Researcher: The target is a putative eukaryotic tRNA (cytidine(32)/guanosine(34)-2'-O)-methyltransferase, with this sequence: MVKDKRDIYYRKAKEEGWRARSAYKLLQVDEEFDIFTGVTRAVDLCAAPGSWSQVLQRKLYYPAQERIKNGASDAEPIIVAVDLQEMAPLEGVIEIQGDITSTKTSDEIINYFHGEKANLVVCDGAPDVTGMHDIDEYIQQQLILAALNITTHVLQEGGTFVAKIFRGRNVSLLFSQLSVFFEEVYCTKPISSRSSSIESFVVCKNFRLPTNYQPTMIQPLIKQSDQLEGHNRLVVPFLASGDLSGFDE

The starting design is an 88-residue minibinder: MGEINVAGYTLIFKEPDELTFLEIILLAFAIGIILIKERRQNGEEPEIDEILQEIFDLMKEAGINLSKKQKEKIKELFEKAFKQVLYI

Predicted structure:
Amino acid sequence: MVKDKRDIYYRKAKEEGWRARSAYKLLQVDEEFDIFTGVTRAVDLCAAPGSWSQVLQRKLYYPAQERIKNGASDAEPIIVAVDLQEMAPLEGVIEIQGDITSTKTSDEIINYFHGEKANLVVCDGAPDVTGMHDIDEYIQQQLILAALNITTHVLQEGGTFVAKIFRGRNVSLLFSQLSVFFEEVYCTKPISSRSSSIESFVVCKNFRLPTNYQPTMIQPLIKQSDQLEGHNRLVVPFLASGDLSGFDE
Amino acid sequence: MGEINVAGYTLIFKEPDELTFLEIILLAFAIGIILIKERRQNGEEPEIDEILQEIFDLMKEAGINLSKKQKEKIKELFEKAFKQVLYI
């Protein structure tokens, strides 16, 4: 008999001290794509309740503390968790209660990194909030675009971005948008995800800003969206144009 | 083609009488996201009931006439998703 994967991973999360079973999803992404090697500066966007921050803590912070205790000259990793909600403290994790669409937040992140940029940005995004796949897909796509925007401000060239997506009719467009900024874009469905779920994860490697792109966080693109040039235009247009294809078939 | 102008964005869609209810819900979410961004850019705290009222007013101006049950459903869905919309 096939067991409900959710029940198995709920039990495991309790036994291993994870705040949510979504921790296993990031662990499984790392097993496949090796996203933690060489990471000393990491950001967890929309982090509450903190399960992905716990993964970063256990994969980056504690191993480095052990090496330093044993005499290594390792730099201590810096982990920054960002959420509008307050979350319970985690040792080795800096918590910003902040708005990811604000330059104040991106500046705070850079400041905690001592002027450097992150090697890794992760975003678990939202769960199935409405239960209607088309709506939840739309919400998740907008969250990914918001996460991508702050990522262009805080991620170093060569860095990695990992985010939850919902695979809908427009996933190829999303991959095209991510490919503007990343040389490698992969999609994976961790074993801990339900087979009936449209949930998947993008793993985006080797970040680079396109020529002539200038990251803009706060500027409302409201009155000037048609005035943007080049790759900045590619980030903006989804909300503002056309047939919302895929919603009435 | 129908059109809504909100906070400098232009949202373009089918004729109002050709929209499915799913398309209407997604349009409502697009308007709501824009309004929330405008509030926060202006240093204001978004208030969900005010946002919903503006959504409905803009839709009515565009010729999208919603029943009471349709408004209640949009409110229910938007309230469920409001926290996540704040992140956008």

Modeller: Every structure and outcome here comes from computational prediction rather than measurement.

Researcher: The first candidate changes isoleucine 34 to leucine and arginine 40 to lysine, both in the binder's first helix. Is it a stronger binder?

Modeller: Yes, it is predicted to be far stronger, and it becomes the current lead. Lys40 keeps arginine's salt bridge to target Asp99 and adds a hydrogen bond to target Thr101. Leu34 grazes target Leu221, where isoleucine had no stable contact. The binder also shifts, and its Ile33 replaces its Leu26 against target Tyr138. The added hydrogen bond may help, but neither edit can be credited alone.

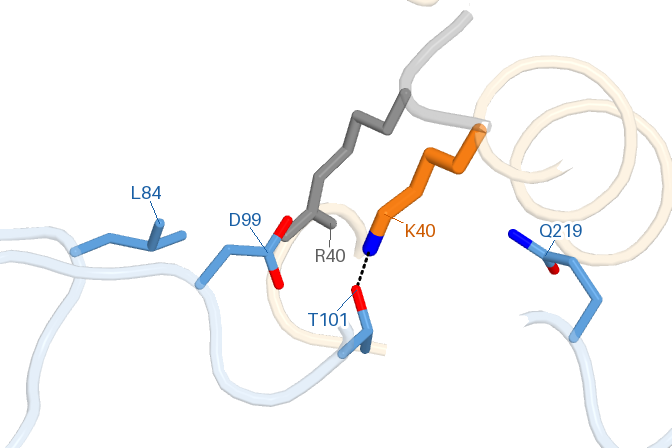
Arginine 40 to lysine, with the old side chain gray, the new one orange, and target residues including Asp99 and Thr101 blue. The close-ups each come from a single predicted structure, whose polar contacts are dashed; the description keeps to bonds found in a majority of the models.

Researcher: Where do leucine 22 to lysine and lysine 37 to tyrosine, in the same helix, belong: stronger, weaker or no change?

Modeller: Much weaker, by prediction, so both are dropped. Lys22 lies against target Asp134 as leucine did, adding a salt bridge to it and contact with target Phe247. Tyr37 rests on target Gln219, one of three residues that lysine only brushed. The binder moves, and these apparent gains do not explain the loss.

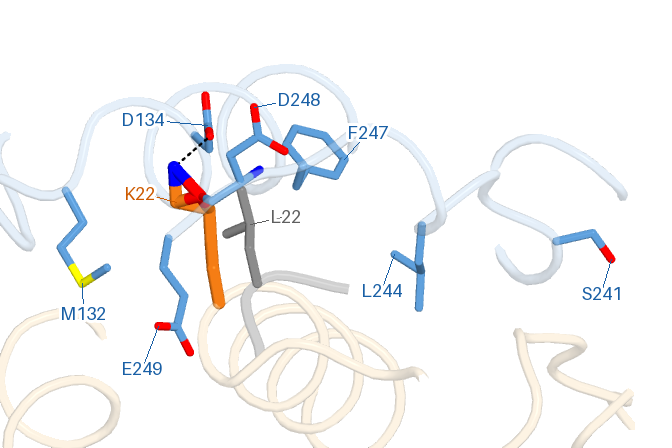
Leucine 22 to lysine, with target residues including Asp134 and Phe247.

Researcher: What would you anticipate from glutamate 23 to asparagine with isoleucine 33 to arginine, also in the first helix?

Modeller: A large decline in predicted binding, with no reliable placement of the binder. In the current lead, Glu23 has no stable target contact, while Ile33 sits against target Tyr138. Putting a charge at that hydrophobic contact is a plausible cause, though the edits are not separated.

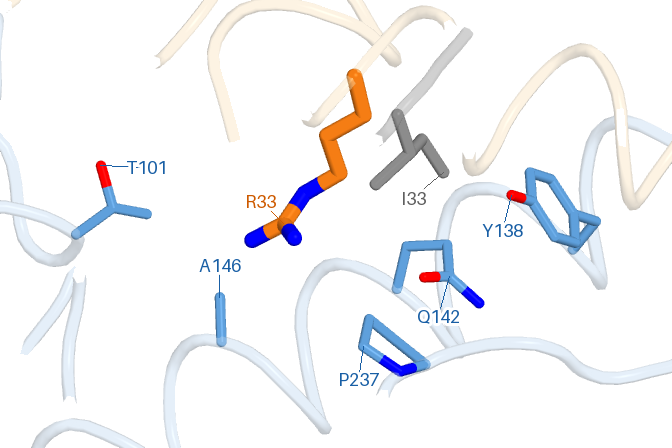
Isoleucine 33 to arginine, with target residues including Tyr138 and Gln142.

Researcher: Would phenylalanine 21 to leucine and isoleucine 33 to leucine, in that helix, be worth keeping?

Modeller: No, predicted binding declines sharply, and the binder's position is again uncertain. Its Phe21 makes no lasting target contact, though it might support the fold. Leucine branches differently from isoleucine and may fit target Tyr138 less well. Even edits that preserve hydrophobicity can be costly together.

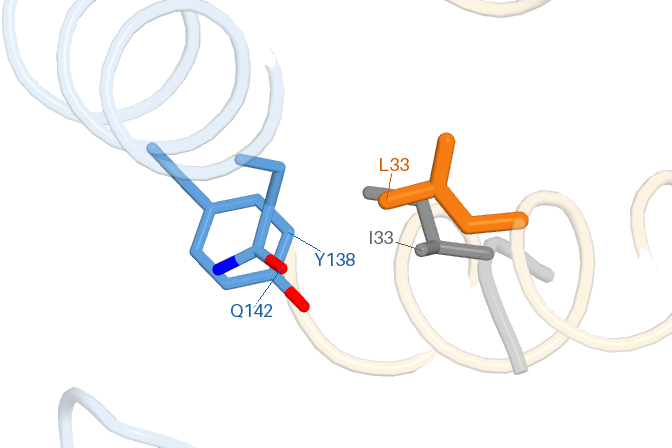
Isoleucine 33 to leucine, with target Tyr138 and Gln142.

Researcher: Do leucine 11 to lysine, in the second strand, and glutamate 38 to tyrosine, in the first helix, weaken or strengthen binding?

Modeller: They weaken it in the prediction, so the current lead stands. Neither original residue consistently touches the target. In the shifted complex, Lys11 still has no partner and Tyr38 only skims target Leu221. The contacts leave the decline unexplained.

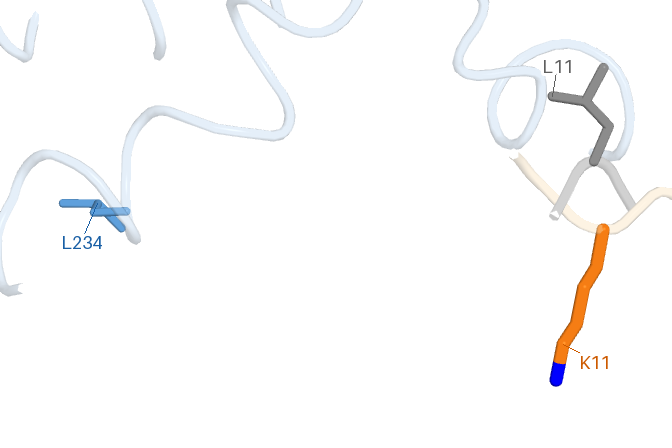
Leucine 11 to lysine, with target Leu234.

Researcher: How would complex formation respond to threonine 20 to asparagine, in a loop, and glutamine 84 to isoleucine, in the third helix?

Modeller: It is predicted to be disfavoured, and neither edit is kept. Binder position 20 has no stable contact either way. Ile84 retains glutamine's contacts with target Ala126 and Val129 and adds Ile139. Binder Leu22 and Leu27 also gain contacts with target Ile135 and Phe238, respectively. The extra packing does not account for a worse result.

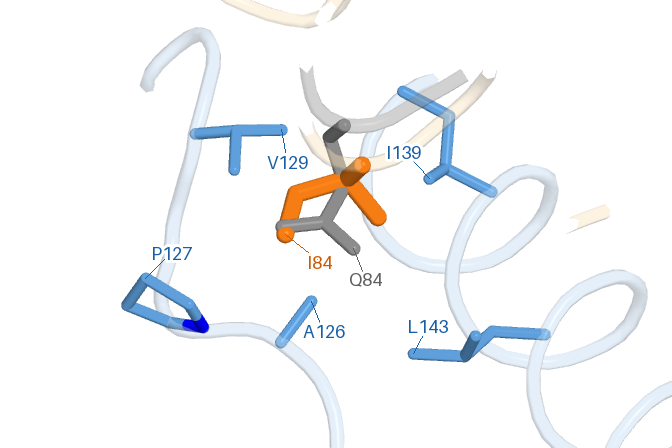
Glutamine 84 to isoleucine, with target residues including Ala126, Val129 and Ile139.

Researcher: Is the candidate with lysine 37 to glutamine, in the first helix, and valine 85 to leucine, in the third, a stronger binder?

Modeller: Yes, it is predicted to be stronger and becomes the current lead. Gln37 settles against target Pro220, replacing lysine's glancing contacts with target Gln142, Gln219 and Leu221. Leu85 packs against target Ile139, which the shorter valine scarcely reached. The binder shifts, and its Leu26 regains target Tyr138. Longer hydrophobic reach and a neutral side chain beside the target loop could both contribute.

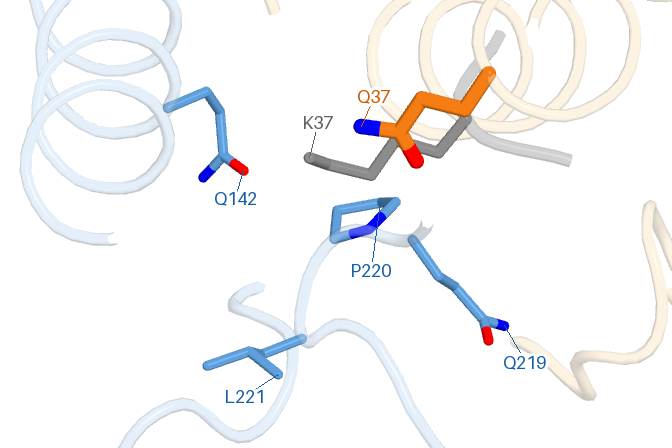
Lysine 37 to glutamine, with target Gln142, Gln219, Pro220 and Leu221.

Researcher: How would you sort tyrosine 9 to asparagine, in the second strand, with leucine 85 to aspartate: stronger, weaker or no change?

Modeller: Far weaker, as modelled, with no dependable bound arrangement. The current lead's Tyr9 lies against target Ile222 and Lys223 and hydrogen bonds to the Ile222 backbone, which the shorter asparagine may not reach. Asp85 would put a charge beside hydrophobic target Ile139, where shedding its water is probably costly.

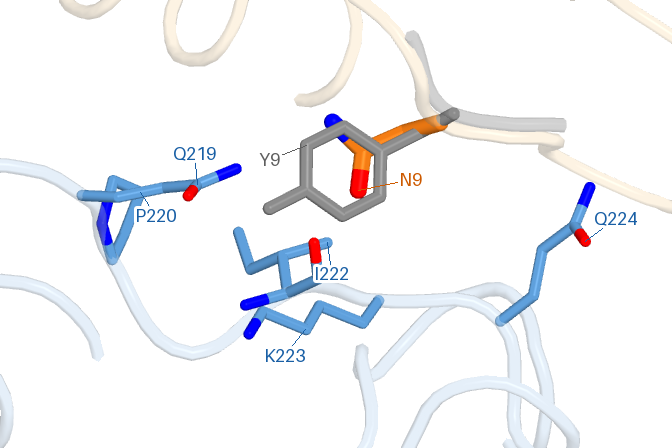
Tyrosine 9 to asparagine, overlaid on the earlier design's pose, with target residues including Ile222 and Lys223.

Researcher: What would you expect from threonine 20 to aspartate, in the loop, with leucine 34 to phenylalanine, in the first helix?

Modeller: Essentially no change in predicted binding, so the current lead stays. Its Thr20 and Leu34 only graze target Asp248 and Ile222, respectively. The binder shifts and neither replacement finds a steady partner, suggesting that those light contacts matter little.

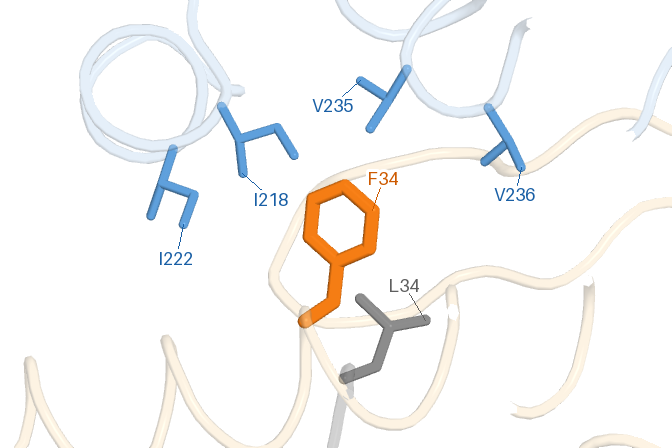
Leucine 34 to phenylalanine, with target Ile218, Ile222, Val235 and Val236.

Researcher: Would isoleucine 25 to arginine, in the first helix, and leucine 85 to valine, in the third, be worth adopting?

Modeller: No, predicted binding falls steeply, and no trustworthy pose emerges. In the current lead, Ile25 covers target Ile135 and Leu85 meets target Ile139. Earlier designs accommodate Val85, so I suspect mainly the charged arginine facing a hydrophobic surface, although the shorter valine may add to the loss.

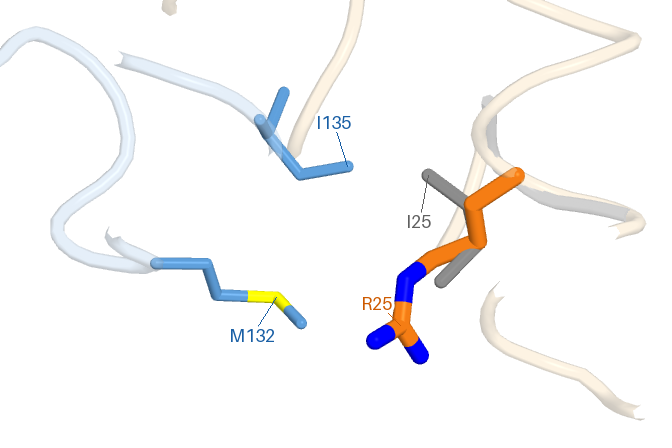
Isoleucine 25 to arginine, overlaid on the earlier design's pose, with target Met132 and Ile135.

Researcher: Do phenylalanine 13 to tyrosine, in the second strand, and phenylalanine 29 to glutamate, in the first helix, weaken or strengthen binding?

Modeller: They are predicted to weaken it greatly, leaving the binder without a convincing placement. Its Phe13 has no regular target contact, whereas its Phe29 spans target Ile135, Tyr138 and Ile139. Replacing that ring with a carboxylate on a largely nonpolar patch is the likelier problem.

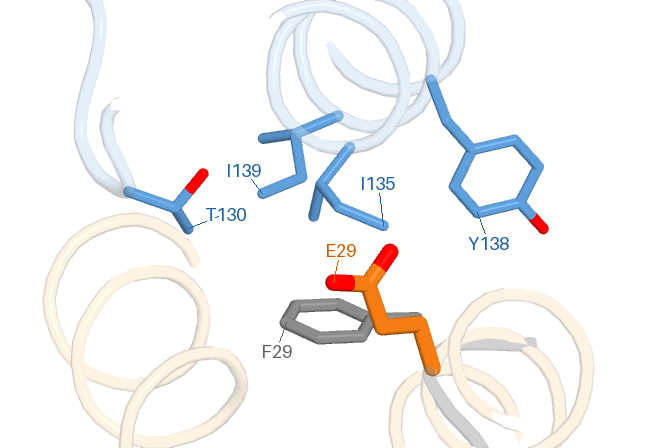
Phenylalanine 29 to glutamate, overlaid on the earlier design's pose, with target residues including Ile135, Tyr138 and Ile139.

Researcher: What do you predict for complex formation with threonine 10 to alanine, in the second strand, and threonine 20 to tyrosine, in the loop?

Modeller: It is predicted to be about unaffected, so neither is carried forward. The binder repositions, and Ala10, unlike threonine, engages the target, touching Arg233 and forming backbone hydrogen bonds with Asn232 and Leu234. Binder Tyr9 and Leu11 gain contacts there too. Tyr20 rests on target Ala240 where threonine grazed Asp248, but binder Gln37 loses target Pro220. The gains and losses may cancel.

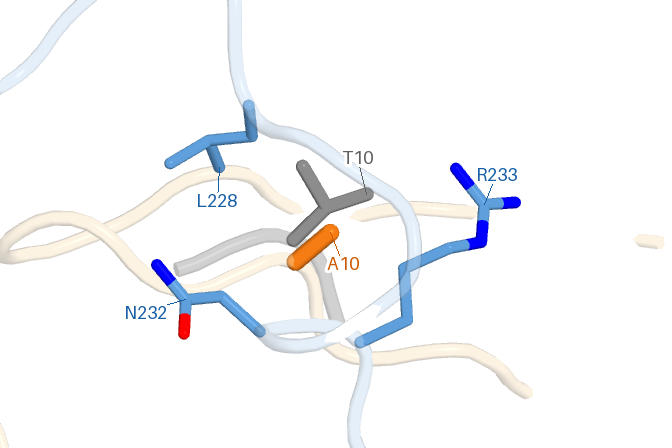
Threonine 10 to alanine, with the old binder overlaid on the new pose, and target Leu228, Asn232 and Arg233.

Researcher: Do tyrosine 9 to glutamate and phenylalanine 29 to methionine make a stronger binder?

Modeller: No, it is expected to bind about as well, and the current lead remains. Glu9 loses tyrosine's hydrogen bond and packing, merely brushing target Lys223. Met29 keeps target Ile135 and Tyr138 but loses Ile139. A flexible hydrophobic side chain seems able to stand in for the ring, where glutamate apparently cannot.

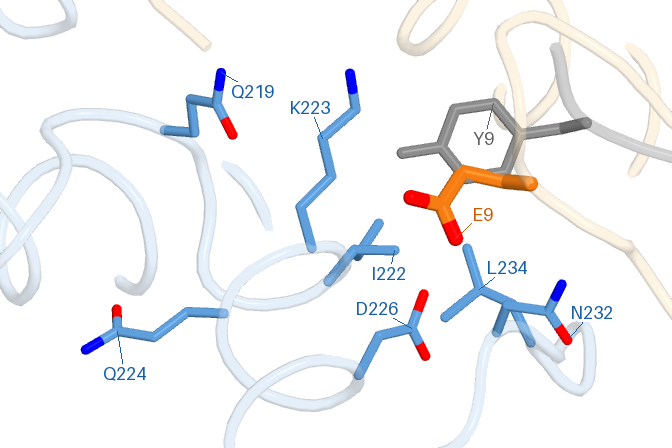
Tyrosine 9 to glutamate, with target residues including Ile222 and Lys223.

Researcher: Which bin takes tyrosine 9 to histidine, along with glutamine 41 to tyrosine in the first helix: stronger, weaker or no change?

Modeller: No real change is predicted, so neither is adopted. As the binder shifts, His9 trades tyrosine's contacts for faint ones with target Ser225, Leu239 and Ala240. Tyr41 keeps glutamine's contact with target Gln219 and adds Lys223. Binder Tyr9 again looks replaceable, which points toward Asp85 in the earlier loss involving Asn9, without proving it.

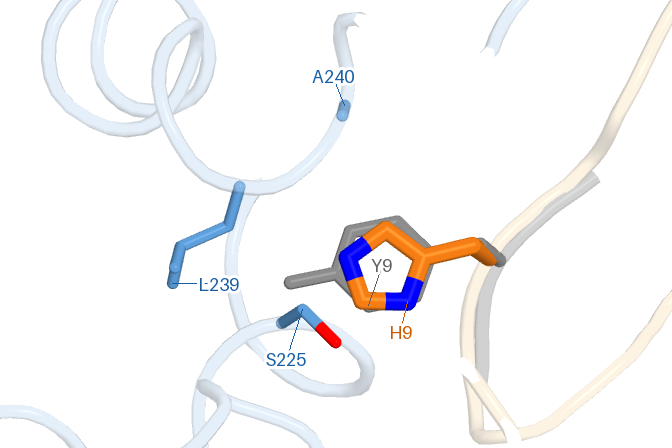
Tyrosine 9 to histidine, with the old binder overlaid on the new pose, and target Ser225, Leu239 and Ala240.

Researcher: What would you anticipate from glutamate 23 to leucine and alanine 30 to tryptophan, both in the first helix?

Modeller: A steep decline in predicted binding. Leu23 grazes target Leu244, where glutamate had no steady partner. Ala30 lightly touches target Tyr138 and Leu239, whereas Trp30 presses against target Val236 and Pro237. The binder moves and its Gln37 loses target Pro220. The bulky ring may displace the helix, but both candidates that replace Glu23 fare badly, so that edit may matter too.

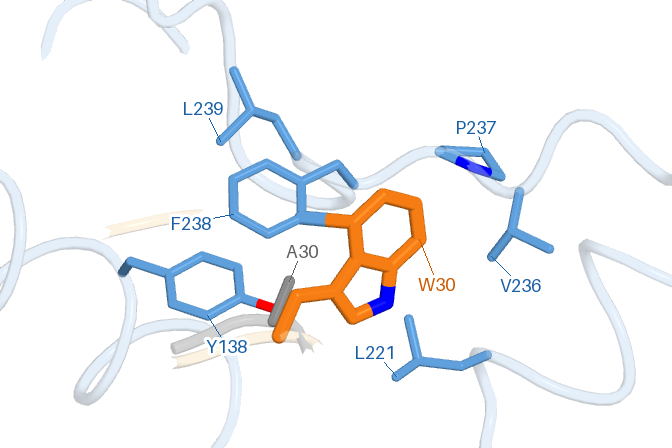
Alanine 30 to tryptophan, with target residues including Tyr138, Val236, Pro237 and Leu239.

Researcher: Which design is best overall?

Modeller: The current lead, carrying isoleucine 34 to leucine, lysine 37 to glutamine, arginine 40 to lysine and valine 85 to leucine. It is predicted to bind far better than the starting design, with a confidently modelled interface.

Its sequence is: MGEINVAGYTLIFKEPDELTFLEIILLAFAIGILLIQERKQNGEEPEIDEILQEIFDLMKEAGINLSKKQKEKIKELFEKAFKQLLYI

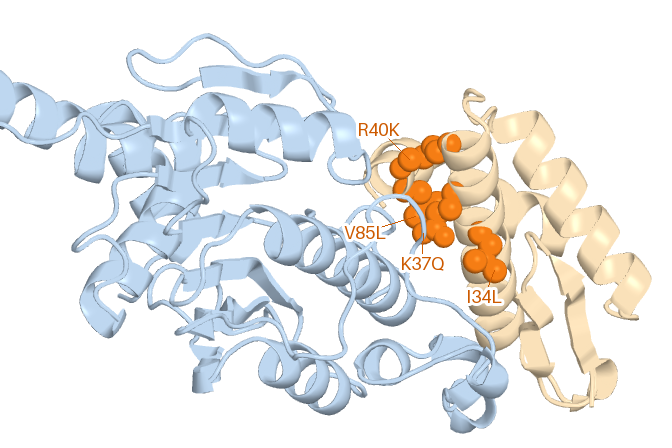
The whole final complex, with the target pale blue, the binder pale orange, and side chains that differ from the start as orange spheres.

Researcher: What does this target want from a binder?

Modeller: The predictions favour hydrophobic cover for the target helix bearing Ile135, Tyr138 and Ile139, supplied by binder Ile25, Leu26, Phe29, Ile33 and Leu85. Methionine appears acceptable at 29, while isoleucine is the safest choice at 33. Binder Ile88 extends this surface to target Gln142 and Leu143, Leu77 meets target Thr130 and Met132, and Tyr87 hydrogen bonds to target Asp83 and Gln85, though no edit tests those three.

Around that core, the favoured design uses polar side chains: Lys40 for target Asp99 and Thr101, and Gln37 against target Pro220. Binder positions 9, 10, 20, 34 and 41 each accept some substitutions with little predicted effect.

The predictions argue against charges at binder positions 25, 29, 33 and 85, and against great bulk at 30. Because the edits come in pairs, these remain inferences. They favour preserving the fit of the hydrophobic core over simply adding contacts, since several candidates gain contacts without any gain in predicted binding.